Substitutions in a nanobody designed against a nucleotidyltransferase

Target, the nucleotidyltransferase (possibly one domain of it): MAKDDFFRKELVAELRRIELMMKRAETIEKKIYYFSAAYGITGRTLRYSFAEDYLLADFVLNTSYNGLMERFKRLRSGDATVELEPVHFERIQDGLRMLADAFESETSILAPLEQILTAMYATTGPGNYLREKGQLNL

Starting nanobody (VHH), numbered sequentially like the target: QLQLVESGGGLVQAGGSMRLSCAASGFSDDDWMGWHRQAPGKQRELVAKIQDGKTDADDSVKGRFTISRDNTKNTVYLQMNSLKVEDTAVYYCAALAYERNRIRLYWGQGTQVTVSS

Every structure and binding outcome described here is computed, and none is measured.

(1) The first mutant is p.Leu105Arg, in CDR3 of the nanobody, where the leucine rests against target Glu52. The modelled interaction gets far weaker, and the starting sequence remains the working design. No reliable pose emerges, so the arginine's contacts are unknown. Although it could in principle pair with Glu52, its long, charged side chain may be poorly suited to the neighbouring target leucines.

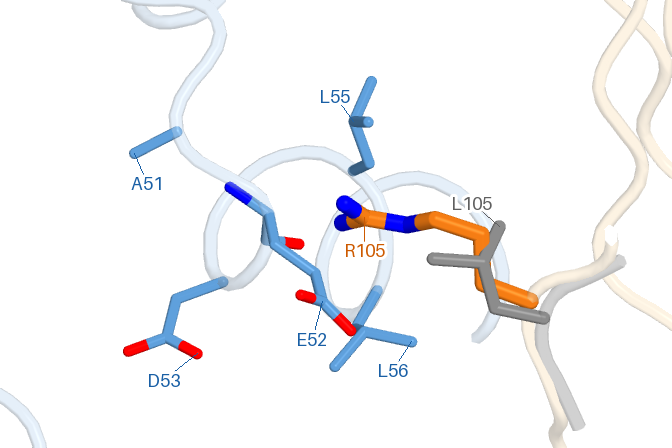
p.Leu105Arg overlaid on the earlier pose, with the old side chain in gray, the new in orange, and target Ala51, Glu52, Asp53, Leu55 and Leu56 in blue. Here and below, any dashes link polar atoms that lie close in one sampled model; the text counts only contacts that most of the models share.

(2) In CDR2, p.Lys49Tyr replaces a lysine that forms a salt bridge with target Asp58. The predicted effect is strongly negative, and the lysine stays. The mutant cannot be placed on the target with confidence. Tyrosine has no positive charge to offer the aspartate, and the loss of that pairing is a likely cause.

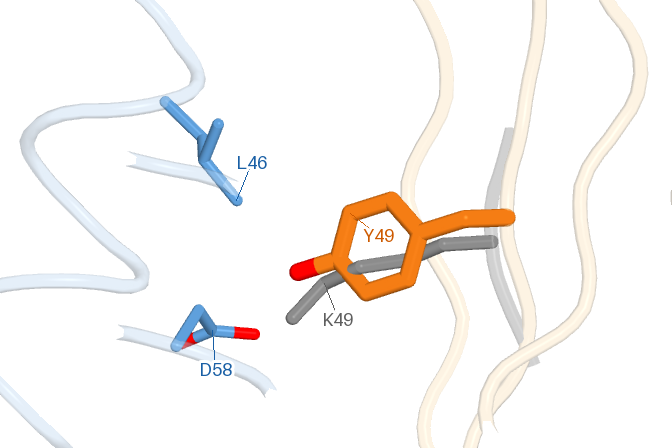
p.Lys49Tyr, with target Leu46 and Asp58.

(3) The substitution p.Ile103Phe alters a CDR3 residue that sits among target Phe59, Val60, Leu110, Leu113 and Glu114, with a backbone hydrogen bond to Glu114. This mutant is far inferior by the score and is set aside. Its binding geometry is uncertain. Phenylalanine preserves the hydrophobic character, so the difficulty is probably fitting a rigid ring between these helical residues.

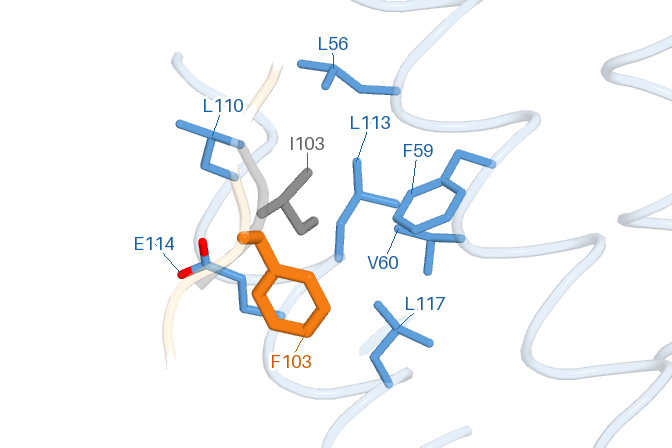
p.Ile103Phe overlaid on the earlier pose, among target residues including Phe59, Val60, Leu110, Leu113 and Glu114.

(4) The double mutant p.Arg100Ser/p.Ile103Leu changes the same isoleucine together with CDR3 Arg100, whose backbone hydrogen-bonds to that of target Gly134. The pair is expected to hurt greatly, and neither substitution is kept. There is no dependable pose, and the two effects cannot be separated. If the leucine is responsible, that would agree with mutant 3 in suggesting that shape matters at position 103.

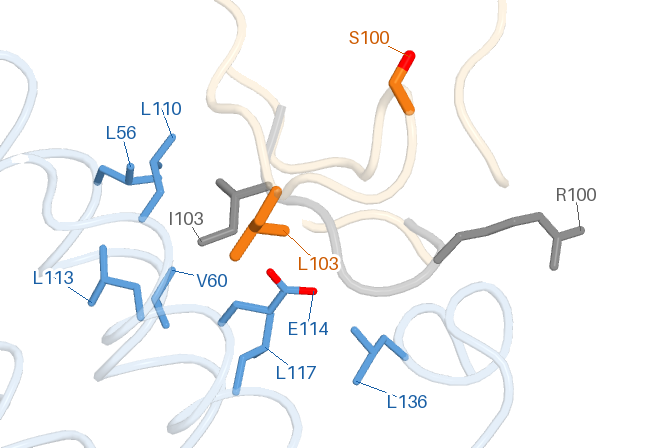
p.Arg100Ser/p.Ile103Leu, with target Leu56, Val60, Leu110, Leu113, Glu114, Leu117 and Leu136.

(5) In p.Leu96Trp, the CDR3 leucine being replaced lies against target Leu55, Leu56 and Phe59, a hydrophobic patch on a helix. The modelled interaction becomes much weaker, leaving the working design unchanged. The prediction settles on no convincing arrangement, plausibly because the indole is too large for the space that leucine fills.

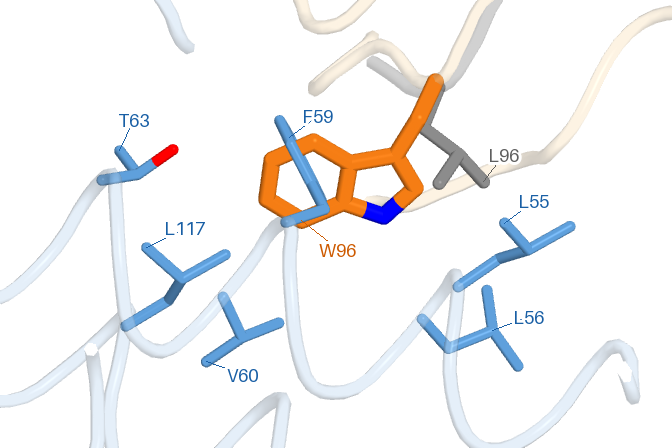
p.Leu96Trp overlaid on the earlier pose, near target residues including Leu55, Leu56 and Phe59.

(6) The substitution p.Asn101Gly removes a CDR3 side chain at a position that only grazes target Glu114 and Thr118. Its predicted effect is positive, and the mutant becomes the working design. Glycine makes the same marginal contacts, while nanobody framework Arg44 now leans on Phe50 in a target loop. The local contacts do not explain the gain, though glycine's backbone freedom may let CDR3 settle more easily.

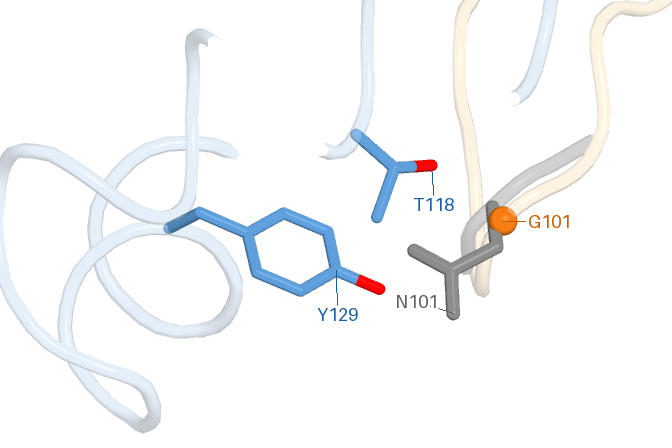
p.Asn101Gly, with target Thr118 and Tyr129.

(7) Next along CDR3, p.Arg102Tyr replaces an arginine that is salt-bridged to target Glu114. By the score the mutant is far inferior to the working design, so arginine is retained. No trustworthy pose is obtained. As in mutant 2, a neutral ring probably cannot stand in for a cation facing a target carboxylate.

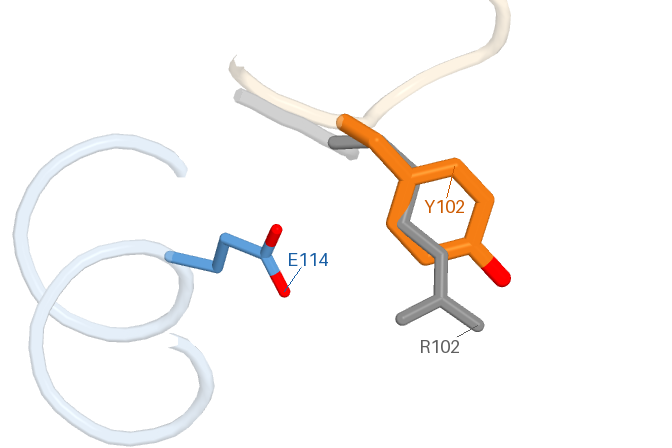
p.Arg102Tyr overlaid on the earlier pose, with target Glu114.

(8) The mutant p.Ser28Thr/p.Tyr98Arg alters two loops. Ser28 in CDR1 brushes target Lys133, whereas Tyr98 in CDR3 lies against target Leu117, Tyr121 and Tyr129 and hydrogen-bonds to Thr118. The modelled interaction gets far weaker, and both substitutions are dropped. The complex is too uncertain for contacts to be assigned. A charge introduced at the tyrosine's largely nonpolar site is the likelier cause, although it is not tested alone.

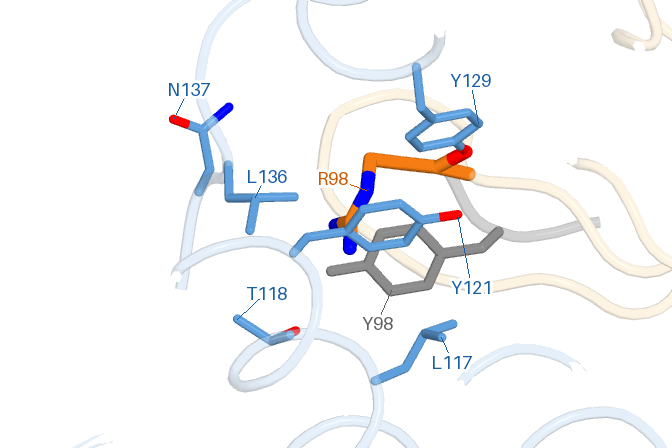
p.Tyr98Arg, with target Leu117, Thr118, Tyr121, Tyr129, Leu136 and Asn137.

(9) In CDR1, p.Trp32Tyr exchanges the aromatic residue that covers target Leu55 and Phe59. The mutant is superior by the score and is carried forward. Tyrosine covers the same two residues. Elsewhere, nanobody Asp30 gains a hydrogen bond to target Tyr121, and nanobody Tyr98 gains one to target Tyr129 along with contact to Lys133. The smaller ring may preserve the packing while letting nearby residues approach the target.

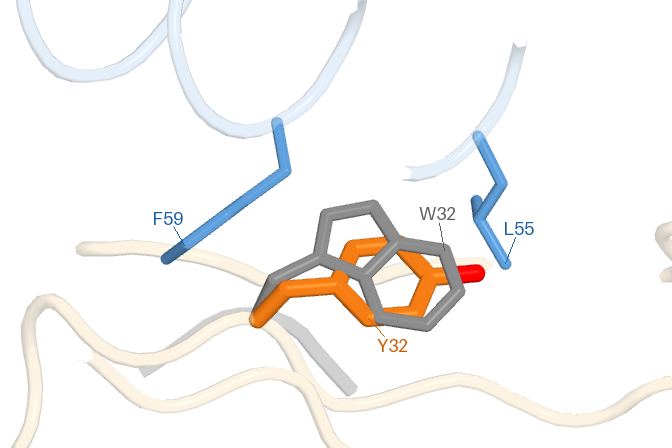
p.Trp32Tyr, with target Leu55 and Phe59.

(10) The substitution p.Leu96Ile returns to the CDR3 leucine facing target Leu55, Leu56 and Phe59. The modelled interaction gets stronger, and Ile96 joins Tyr32 and Gly101 in the working design. Isoleucine meets the same partners, and the hydrogen bond from nanobody Asp30 to target Tyr121 disappears, so the contacts alone do not account for the gain. Branching closer to the backbone may suit the local shape better.

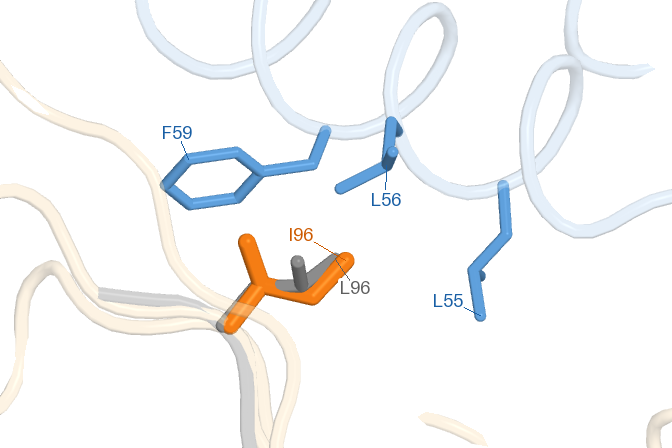
p.Leu96Ile, with target Leu55, Leu56 and Phe59.

(11) With p.Ser28Glu, an acidic residue replaces the CDR1 serine that lightly touches target Lys133. The predicted effect is about neutral, and serine stays. The glutamate finds no steady partner, which suggests a peripheral position. Nanobody Gln51 loses a hydrogen bond to target Asn62 and nanobody Ile103 loses contact with target Val60, but a like-charge approach between nanobody Lys62 and target Arg47 also goes.

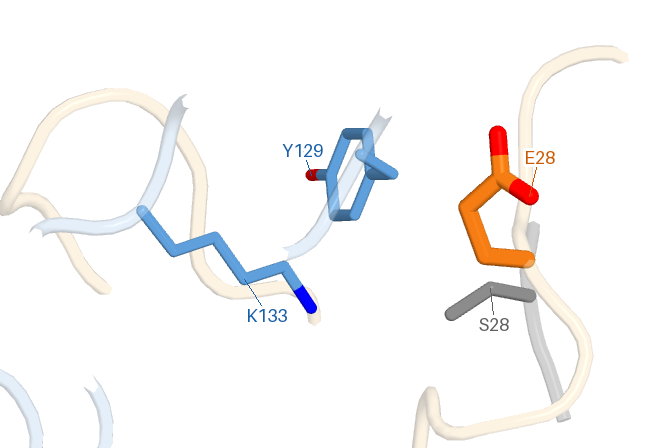
p.Ser28Glu, with target Tyr129 and Lys133.

(12) The substitution p.Asp30Glu lengthens a CDR1 side chain in glancing contact with target Phe59, Thr63, Tyr121 and Lys133. The mutant is roughly equivalent by the score and is not adopted. Glu30 reaches target Arg131 and forms a salt bridge, and nanobody Lys62 again parts from target Arg47. These benefits may be offset by the loss of nanobody Gln51's hydrogen bond to target Asn62 and of nanobody Tyr98's packing against target Thr118.

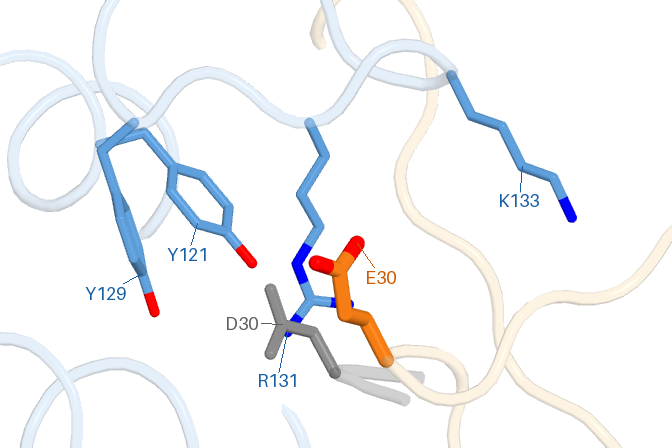
p.Asp30Glu, with target Tyr121, Tyr129, Arg131 and Lys133.

(13) In p.Tyr98Asn, a small amide replaces the CDR3 ring that now rests on target Leu117, Thr118 and Tyr121 and hydrogen-bonds to Thr118. The modelled interaction is essentially unchanged, and the working design keeps tyrosine. Asn98 contacts target Phe59 and hydrogen-bonds to Tyr121, while nanobody Ile103 shifts its packing from target Glu114 to Leu110. The new contacts may compensate for the missing ring.

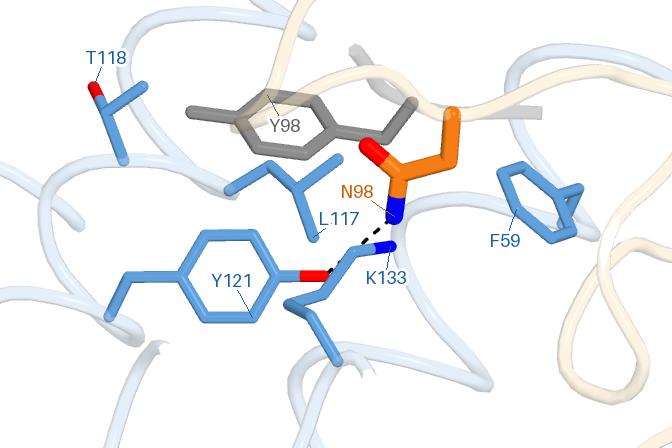
p.Tyr98Asn, with target Phe59, Leu117, Thr118, Tyr121 and Lys133.

(14) The CDR2 substitution p.Ala57Pro affects a residue that scarcely reaches target Arg47. It is expected neither to help nor to hurt appreciably, and is left out. Proline's contact is just as slight. Target Arg47 gains a salt bridge with nanobody Asp58 and is no longer close to nanobody Lys62, but this apparently better charge arrangement brings no clear predicted benefit.

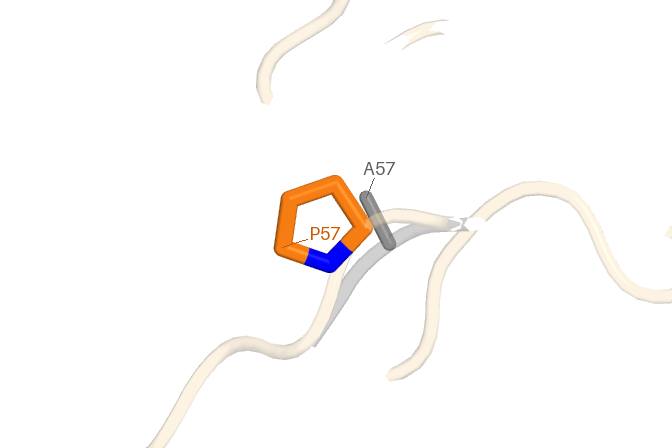
p.Ala57Pro, with no target residue near enough to be drawn.

(15) The mutant p.Arg102Lys/p.Leu105Asn changes two CDR3 residues, the arginine paired with target Glu114 and the leucine resting on target Glu52. The predicted effect is negative, and neither is retained. Lys102 only skims Glu114. Asn105 hydrogen-bonds to Glu52, while nanobody Trp107 loses its own bond to that residue. A new hydrogen bond from nanobody Asp30 to target Tyr121 and contact between nanobody Ile103 and target Leu110 seem insufficient compensation. Either substitution, or both, could be responsible.

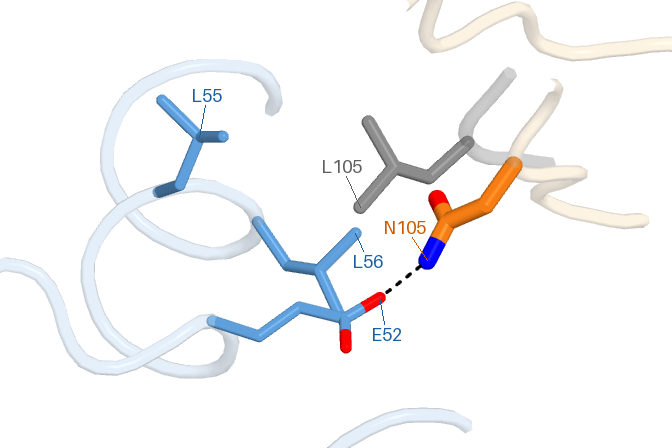
p.Leu105Asn, with target Glu52, Leu55 and Leu56.

(16) With p.Tyr98Leu, an aliphatic residue replaces the CDR3 tyrosine that contacts target Leu117, Thr118 and Tyr121 and hydrogen-bonds to Thr118. The mutant is inferior by the score, so tyrosine remains. Leucine still lies against Leu117 and Tyr121 but loses both interactions with Thr118. Taken with mutants 8 and 13, this suggests that the site prefers an uncharged side chain able to form a hydrogen bond.

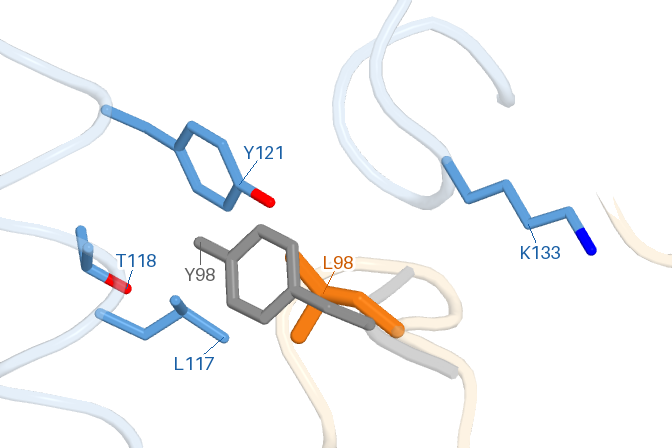
p.Tyr98Leu, with target Leu117, Thr118, Tyr121 and Lys133.

(17) The substitution p.Ile96Phe puts a ring where the CDR3 isoleucine meets target Leu55, Leu56 and Phe59. The modelled interaction gets much weaker, and isoleucine is kept. Phenylalanine touches the same residues, but nanobody Gln51 loses contact with target Phe59. Since tryptophan also fares badly here, aromatic bulk probably crowds this part of the interface.

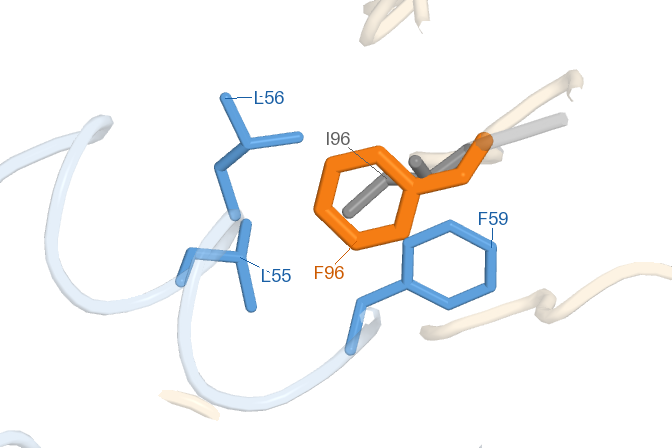
p.Ile96Phe, with target Leu55, Leu56 and Phe59.

(18) The mutant p.Asp30Phe/p.Glu99Asn removes two acidic side chains. Asp30 in CDR1 grazes target Phe59, Thr63, Tyr121 and Lys133, and Glu99 in CDR3 has no stable partner. Together the substitutions are expected to help, and both enter the working design. Phe30 makes no persistent contact and Asn99 only brushes target Gln135. However, nanobody Asp31 now lies against target Phe59, and nanobody Gln51 contacts target Asn62 and hydrogen-bonds to the Phe59 backbone. Target Arg47 loses both its salt bridge with nanobody Asp56 and its proximity to nanobody Lys62, and nanobody Ile96 leaves target Leu55. The benefit appears indirect and cannot be assigned to either substitution.

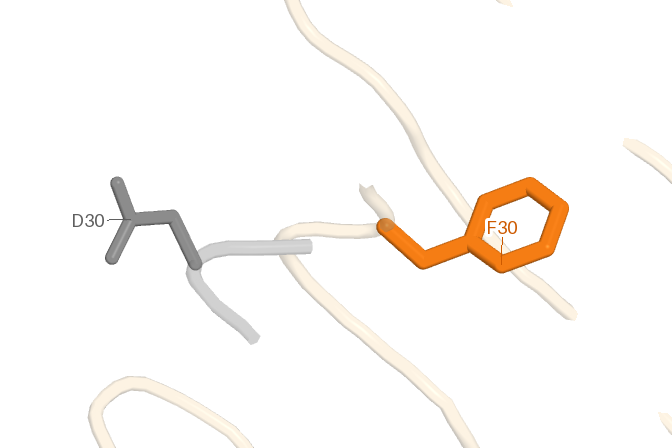
p.Asp30Phe, with the earlier nanobody overlaid on the new pose and no target residue near enough to be drawn.

The best design overall is mutant 18, which carries p.Asp30Phe/p.Trp32Tyr/p.Leu96Ile/p.Glu99Asn/p.Asn101Gly. It is far superior to the starting nanobody by the score, and its interface is predicted with confidence.

Final sequence: QLQLVESGGGLVQAGGSMRLSCAASGFSDFDYMGWHRQAPGKQRELVAKIQDGKTDADDSVKGRFTISRDNTKNTVYLQMNSLKVEDTAVYYCAAIAYNRGRIRLYWGQGTQVTVSS

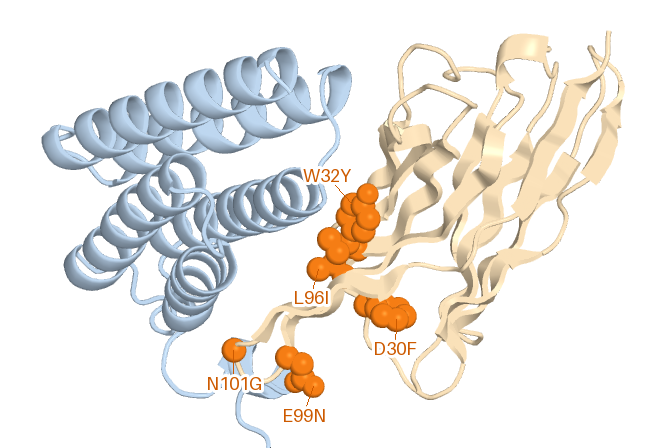
The whole final complex, with the target in pale blue, the nanobody in pale orange and the side chains that differ from the start as orange spheres.

The predictions favor a binder that covers the target's hydrophobic helical surface with side chains of closely matched size. Nanobody Tyr32 lies on target Leu55 and Phe59, and is preferred to tryptophan. In CDR3, aliphatic residues are favored: Ile96 against target Leu56 and Phe59, Ile103 against target Leu113, Glu114 and Leu117, and Leu105 against target Glu52, Leu55 and Leu56.

Around this core, the predictions favor cations facing target carboxylates, with nanobody Lys49 at target Asp58 and nanobody Arg102 at target Glu114. Nanobody position 98 does best with a neutral hydrogen-bonding residue, tyrosine or asparagine. Glycine at 101 and the pair Phe30 and Asn99 are also favored despite making little direct contact. Nanobody Gln51 and Trp107 contribute packing and hydrogen bonds in the model, but neither is varied here.

The models disfavor aromatic rings at nanobody positions 96 and 103, tyrosine in place of either salt-bridging cation, arginine at 105 and leucine at 98. An extra salt bridge at the rim, as in mutants 12 and 14, is not by itself expected to strengthen binding.